Side-chain replacements in a minibinder against a bacterial DUF1667 domain-containing protein

The binder covers a surface of the DUF1667 domain-containing protein made up of strands, neighbouring loops and an adjoining helical face. This surface mixes nonpolar side chains with polar and charged ones, and the binder that lies across it is a helical protein of 70 residues.

Target sequence: MPERDIICIGCPMGCSLNVTVENGEVRSVRGNLCNRGVRYAHDEVTAPKRMVTSLIRVGDQGPPLSVRTDKPIDKALIFPCLDAIRQARVNLPVRRGDVVIERVLGTDVNIIATRDLG

Starting binder sequence: SREALEAKVIEIMENYIAEVAKKDPGLAARMREVLEEIKNDDDMMDNLIQYYKEGDVDLIKAQLVYQAAH

Predicted complex (target, then binder):
Amino acid sequence: MPERDIICIGCPMGCSLNVTVENGEVRSVRGNLCNRGVRYAHDEVTAPKRMVTSLIRVGDQGPPLSVRTDKPIDKALIFPCLDAIRQARVNLPVRRGDVVIERVLGTDVNIIATRDLG
Amino acid sequence: SREALEAKVIEIMENYIAEVAKKDPGLAARMREVLEEIKNDDDMMDNLIQYYKEGDVDLIKAQLVYQAAH
Repeated sequence: MPERDIICIGCPMGCSLNVTVENGEVRSVRGNLCNRGVRYAHDEVTAPKRMVTSLIRVGDQGPPLSVRTDKPIDKALIFPCLDAIRQARVNLPVRRGDVVIERVLGTDVNIIATRDLG
Repeated sequence: SREALEAKVIEIMENYIAEVAKKDPGLAARMREVLEEIKNDDDMMDNLIQYYKEGDVDLIKAQLVYQAAH
């Protein structure tokens, strides 16, 4: 059975979990000290979410604009999300926290600037 | 330490750039430009450090290539 090692972030203990997966389902979890580790492993296997960061070129010269999601997005959407960010049009000036893309890919996740530019 | 984790992430990216350079030097050069931007952006570096902690080394490499390949 495929095994995955993940670190549980569901509590301060940060348990190293060994998770076996079959057909997209969690079959066993080892290394957890509490039930949160089991739920964390299940969620990570079935619905993993990740923050996304990216750079947007604004003009031909100068530093790119850094952006990120304002909360984790489904891992499966990372590359479509990066495509959407690449296609975004950004008008300077931009301030940290400005929404660059509202509800990216129709989700409840926004893309925000992480620095001032212009 | 954050410095140690950052060094690991940079090492992963540099090793991957070297691999790509054997096949596509132009892409590798753009990847080096992206690497330098990441090194100067704490939010981007923190995100890649988190990928490293989660065991998502392939995402670190993919992020680098994707940014460079547009």

All structures and outcomes here are computed predictions, with no binding measurements behind them. Each variant is made from and compared with the reference, meaning the best design so far, which at first is the starting binder. Replacements are always in the binder.

The first variant has glutamine in place of Glu33, a helix 2 residue with no persistent target contact. It ranks about level with the reference, which is kept. Gln33 also stays clear of the target, and a new salt bridge from binder Glu37 to target Arg57 brings no evident benefit.

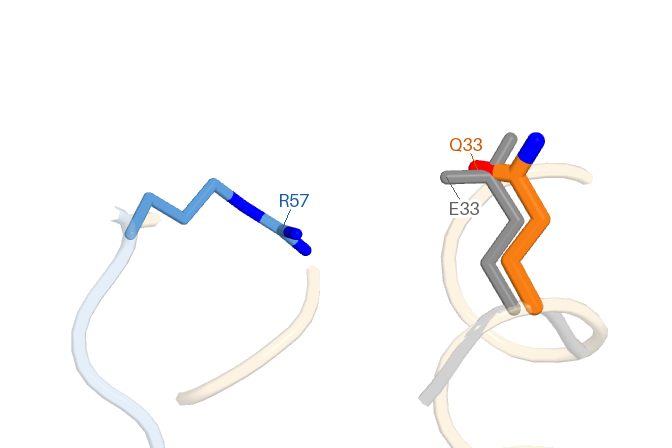
Glutamine in place of Glu33, shown with target Arg57; close-ups have the old side chain in gray, the new one in orange and target residues in blue. Only one of the repeated predictions is pictured each time, with dashes for its possible hydrogen bonds; the text goes by what most predictions agree on, which may be fewer bonds.

Glutamate in place of Lys53 reverses the charge of a helix 3 residue that only grazes target Ile7. Predicted affinity is essentially unchanged, and lysine stays. Glu53 finds no lasting partner, suggesting that charge matters little here. Elsewhere, binder Asn47 gains contact with target Val52, while binder Tyr66 loses contact with target Phe79.

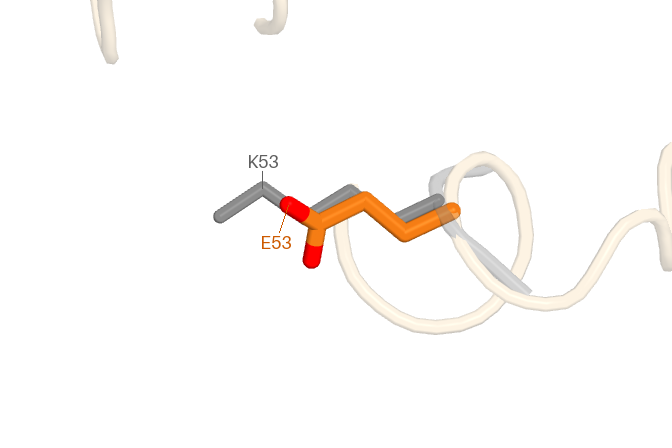
Glutamate in place of Lys53, with no target residue near enough to draw.

Glu54, in helix 3, lies against target Arg50 and forms a salt bridge with it. With aspartate in place of Glu54, the modelled interface improves, and this variant becomes the reference. Asp54 keeps the same interactions, and binder Asn47 gains a hydrogen bond to the backbone of target Met51. The shorter acid may let helix 3 settle closer to this target loop.

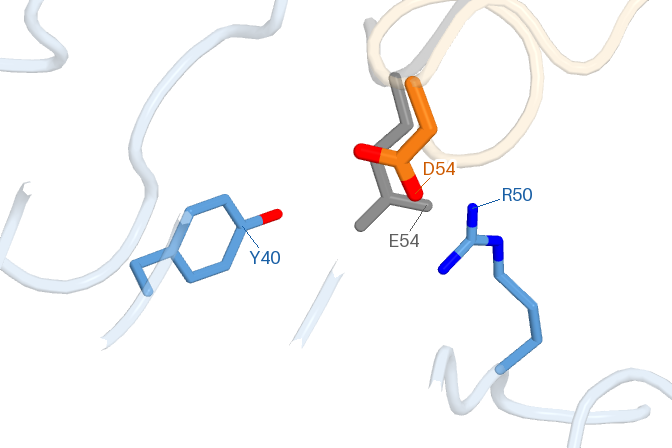
Aspartate in place of Glu54, with target Tyr40 and Arg50.

Serine in place of Leu59 alters a helix 4 residue that rests on target Ile78. The variant ranks worse and is set aside. It yields no reliable binding geometry, so its contacts cannot be described. A small polar side chain probably cannot cover the nonpolar patch that leucine occupies.

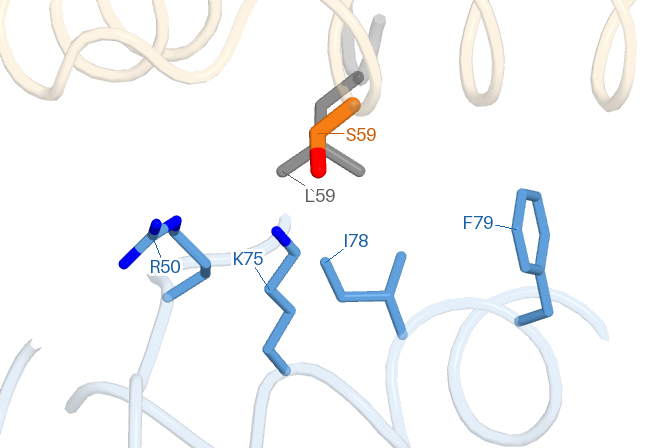
Serine in place of Leu59, with target Arg50, Lys75, Ile78 and Phe79.

In helix 1, glutamate in place of Tyr16 changes a residue that has no regular contact with the target. Predicted affinity increases, and the replacement is carried forward. Glu16 has no steady partner on the target either, and binder Gln63 loses a hydrogen bond to target Thr53. The contacts do not explain the gain.

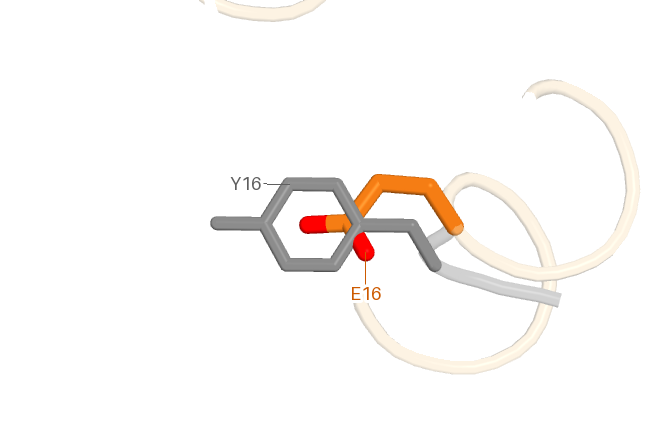
Glutamate in place of Tyr16, with no target residue close enough to appear.

The next variant combines glutamate in place of Asp43 with phenylalanine in place of Leu48, both in helix 3. Asp43 touches target Thr114, whereas Leu48 makes no consistent contact. The pair ranks better, and both enter the reference. Glu43 still touches Thr114 and forms salt bridges with target Arg68 and Arg96, while Phe48 just brushes target Thr53. Binder Gln63 now meets target Phe79 and Leu82, although it and binder Asn47 lose hydrogen bonds to Thr53, and binder Tyr66 no longer packs against target Asp83. The longer reach of glutamate toward the arginines is a plausible cause, but neither replacement is tested alone.

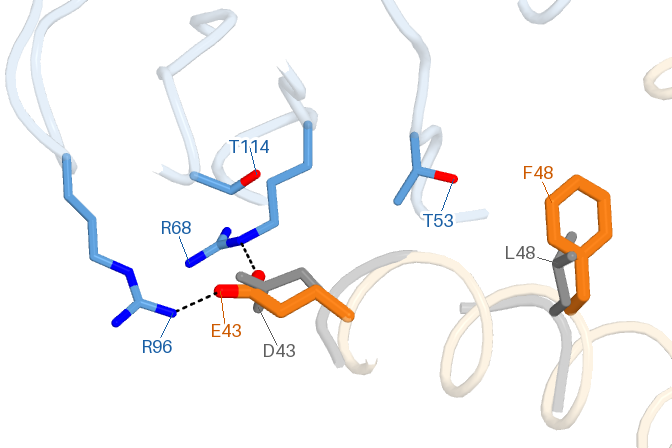
Glutamate in place of Asp43 and phenylalanine in place of Leu48, with target Thr53, Arg68, Arg96 and Thr114.

Asn47, in helix 3, sits against target Met51 and Thr53 and hydrogen bonds to the Met51 backbone. With phenylalanine in place of Asn47, predicted affinity is far lower, so asparagine is retained. The ring touches target Met51, Val52, Thr53 and Arg68 but cannot supply the hydrogen bond. Among other shifts, binder Gln67 loses its hydrogen bonds to target Ser54 and Leu55. The bulk probably disturbs a close polar fit, for which broader packing does not compensate.

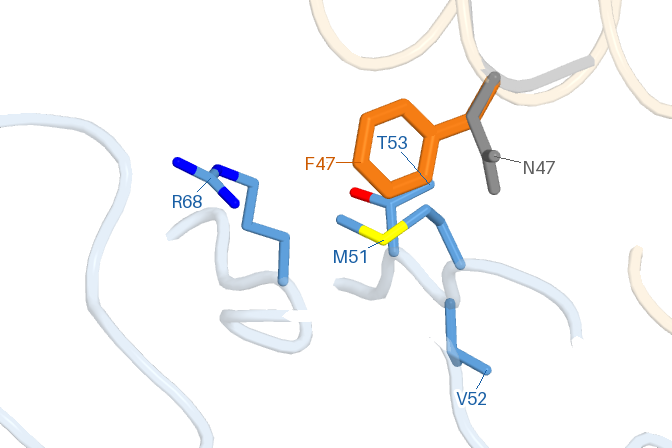
Phenylalanine in place of Asn47, with target Met51, Val52, Thr53 and Arg68.

Isoleucine in place of Leu59 changes a side chain that, in the current reference, contacts target Ile78 and Phe79. The modelled interface deteriorates, and leucine stays. Ile59 meets target Lys75 and Ile78 but not Phe79, and binder Gln67 again loses its hydrogen bonds to the target strand. Together with the serine result, this suggests that the position depends on leucine's shape as well as its hydrophobicity.

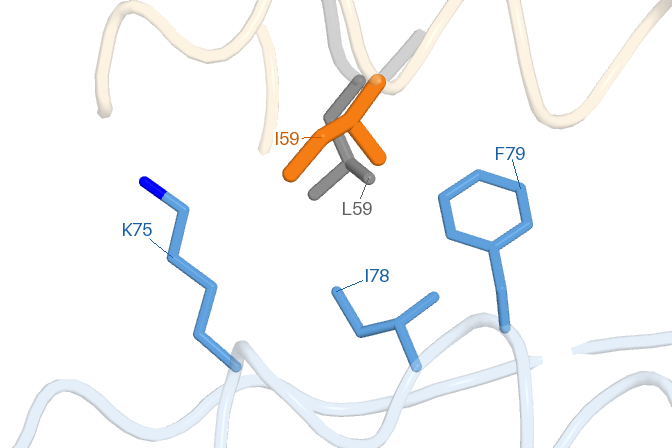
Isoleucine in place of Leu59, with target Lys75, Ile78 and Phe79.

Glu37, in helix 2, lies across target Leu55 and Pro64. Isoleucine in place of Glu37 leaves the ranking much the same and is not adopted. Ile37 covers the same residues, so the carbon portion of glutamate may already provide enough packing.

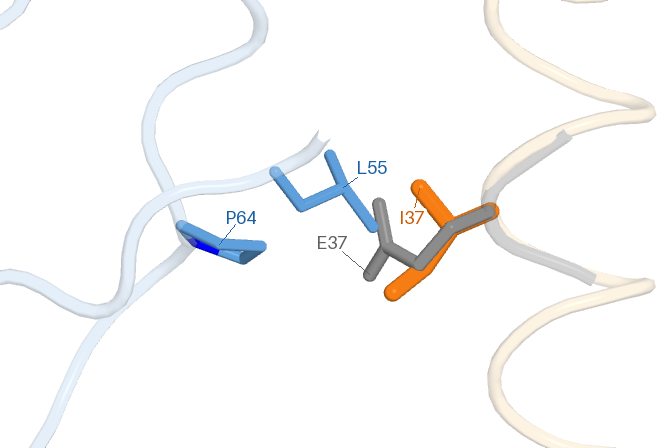
Isoleucine in place of Glu37, with target Leu55 and Pro64.

Asparagine in place of Gln67 shortens a helix 4 side chain that hydrogen bonds to target Ser54 and the backbone of target Leu55. Predicted affinity decreases, and the reference stands. Asn67 keeps those bonds, and binder Tyr66 regains packing against target Asp83, so the contacts offer no clear explanation. The shorter amide may reach the strand with poorer geometry.

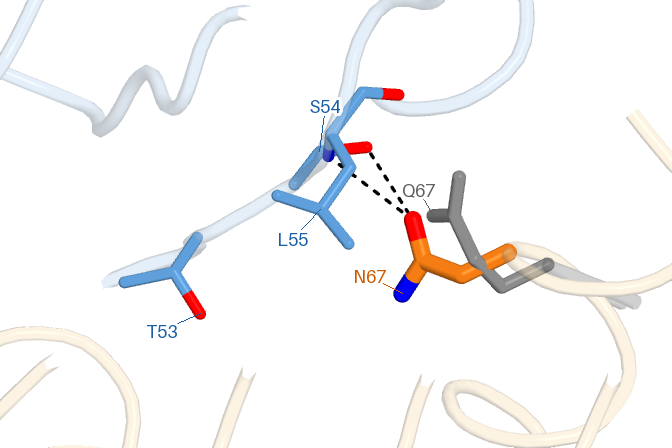
Asparagine in place of Gln67, with target Thr53, Ser54 and Leu55.

Phenylalanine in place of Asp54 puts a ring where the acid touches and pairs with target Arg50. The modelled interface is about as good as before, and aspartate remains. Phe54 lies against target Ile9 and Arg50, and the added nonpolar contact may offset the missing salt bridge.

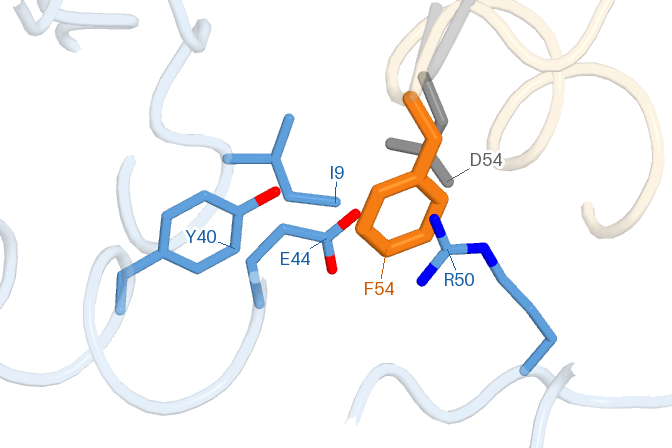
Phenylalanine in place of Asp54, with target Ile9, Tyr40, Glu44 and Arg50.

Another variant has leucine in place of Glu43 and methionine in place of Asn47. Glu43 pairs with target Arg68 and Arg96 and touches target Thr114, while Asn47 engages target Met51 and Thr53. This combination ranks far worse and is dropped. Leu43 keeps only Thr114 and Met47 only Thr53, and binder Glu37 comes away from target Leu55 and Pro64. Losing the salt bridges and the hydrogen bond to the Met51 backbone is the likely cause, though the effects cannot be separated.

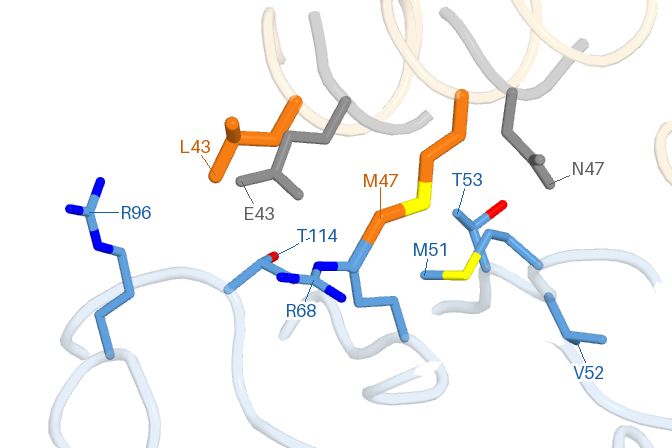
Leucine in place of Glu43 and methionine in place of Asn47, with target Met51, Val52, Thr53, Arg68, Arg96 and Thr114.

Arginine in place of Glu43, the partner of target Arg68 and Arg96, comes together with isoleucine in place of Ala62, which touches target Phe79 from helix 4. Predicted affinity decreases sharply, and neither is kept. Arg43 retains contact with target Thr114 but has no salt bridges, Ile62 still meets Phe79, and binder Asn47 loses its bond to the target backbone. Charge repulsion at position 43, crowding at position 62, or both could be responsible.

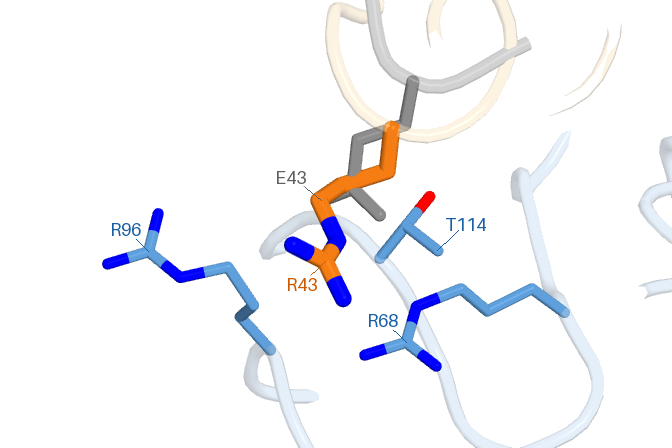
Arginine in place of Glu43, with target Arg68, Arg96 and Thr114.

Tyr51, in helix 3, rests on target Arg50 and hydrogen bonds to the backbone of target Met51. With tryptophan in place of Tyr51, predicted affinity is higher, and the variant becomes the reference. Trp51 preserves those interactions and also reaches target Ile78. Binder Gln63 exchanges its contact with target Phe79 for a hydrogen bond to the backbone of target Thr53. The indole probably suits this spot because it extends the nonpolar surface while still offering a hydrogen-bond donor.

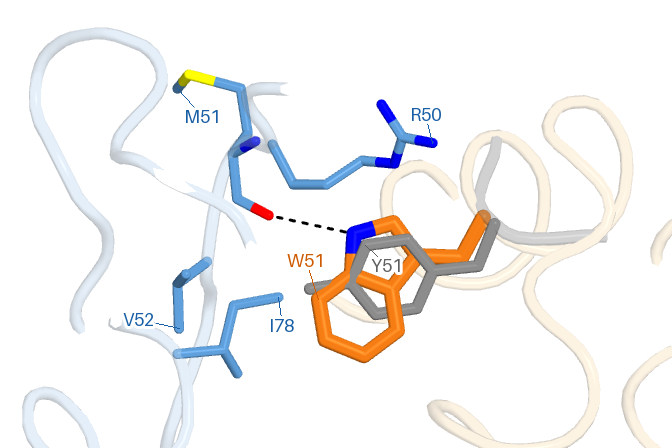
Tryptophan in place of Tyr51, with target Arg50, Met51, Val52 and Ile78.

Tyrosine in place of Glu43 is paired with glutamate in place of Met44. Glu43 bridges target Arg68 and Arg96, and its helix 3 neighbour Met44 covers target Thr53, Ser54 and Leu55. The modelled interface deteriorates greatly, leaving the reference unchanged. Tyr43 touches target Arg68 and Thr114 and hydrogen bonds to Arg68, but the salt bridges are gone. Glu44 reaches only Leu55, and binder Gln67 loses its bond to Ser54. Both the lost charge pairing and a carboxylate placed against the strand may contribute.

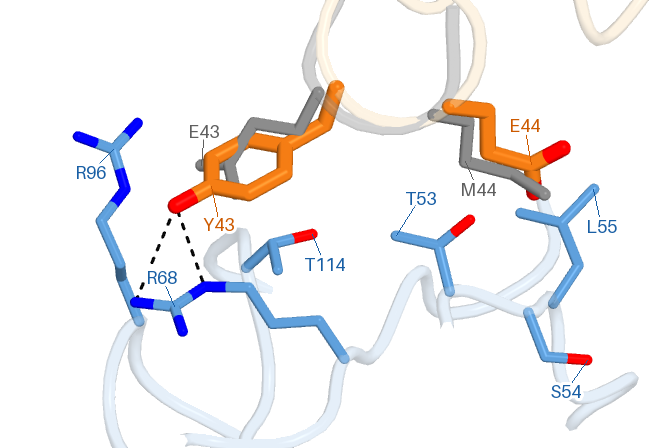
Tyrosine in place of Glu43 and glutamate in place of Met44, with target Thr53, Ser54, Leu55, Arg68, Arg96 and Thr114.

Glutamate in place of Gln67 adds a charge to a side chain that hydrogen bonds to target Ser54. Predicted affinity hardly moves, and glutamine stays. Glu67 keeps that bond and forms a salt bridge with target Arg86, while binder Tyr66 loses its hydrogen bond to the same arginine. The gain and loss may cancel.

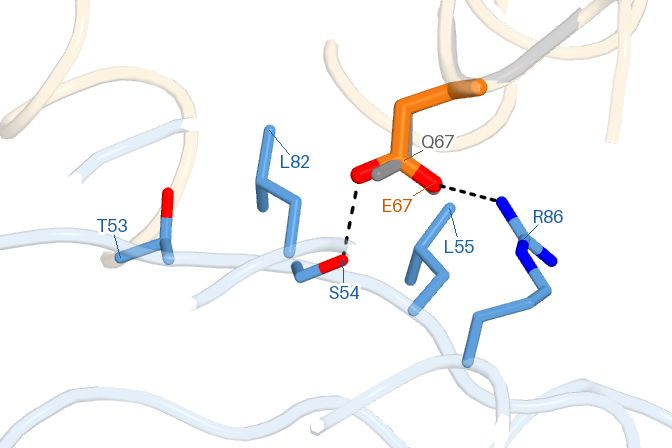
Glutamate in place of Gln67, with target Thr53, Ser54, Leu55, Leu82 and Arg86.

The best design overall differs from the start in carrying Glu16, Glu43, Phe48, Trp51 and Asp54. It ranks far better than the starting binder, and its interface is predicted with confidence.

Final binder sequence: SREALEAKVIEIMENEIAEVAKKDPGLAARMREVLEEIKNDDEMMDNFIQWYKDGDVDLIKAQLVYQAAH

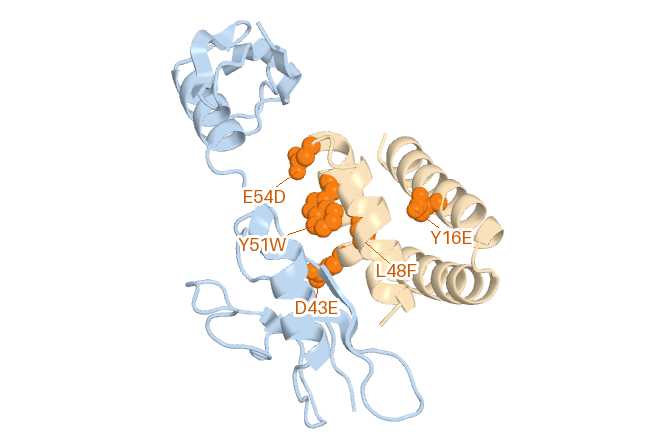
The whole final complex, with the target in pale blue, the binder in pale orange and side chains that differ from the start as orange spheres.

The predictions favor a binder that sets acids beside the target's basic residues, with Glu43 facing target Arg68 and Arg96, Asp54 facing target Arg50, and the unvaried Asp56 facing target Arg50 and Lys75. At binder position 54, aspartate outranks glutamate, though phenylalanine does about as well as aspartate. Along target Met51 to Leu55, they favor well-fitted hydrogen bonding from a small amide at binder position 47, tryptophan at 51 and a polar side chain of glutamine's length at 67, with binder Met44 supplying nonpolar cover. On the target's helical face they prefer leucine at binder position 59, accompanied by binder Ala62, Gln63 and Tyr66. Binder positions 33, 37 and 53 tolerate the replacements tried, and Glu16 is favored for reasons the contacts do not show.

The predictions disfavor phenylalanine at binder position 47, serine or isoleucine at 59 and asparagine at 67. Every variant that removes the acid at 43 also ranks far worse, although each carries a second replacement that may share the cost.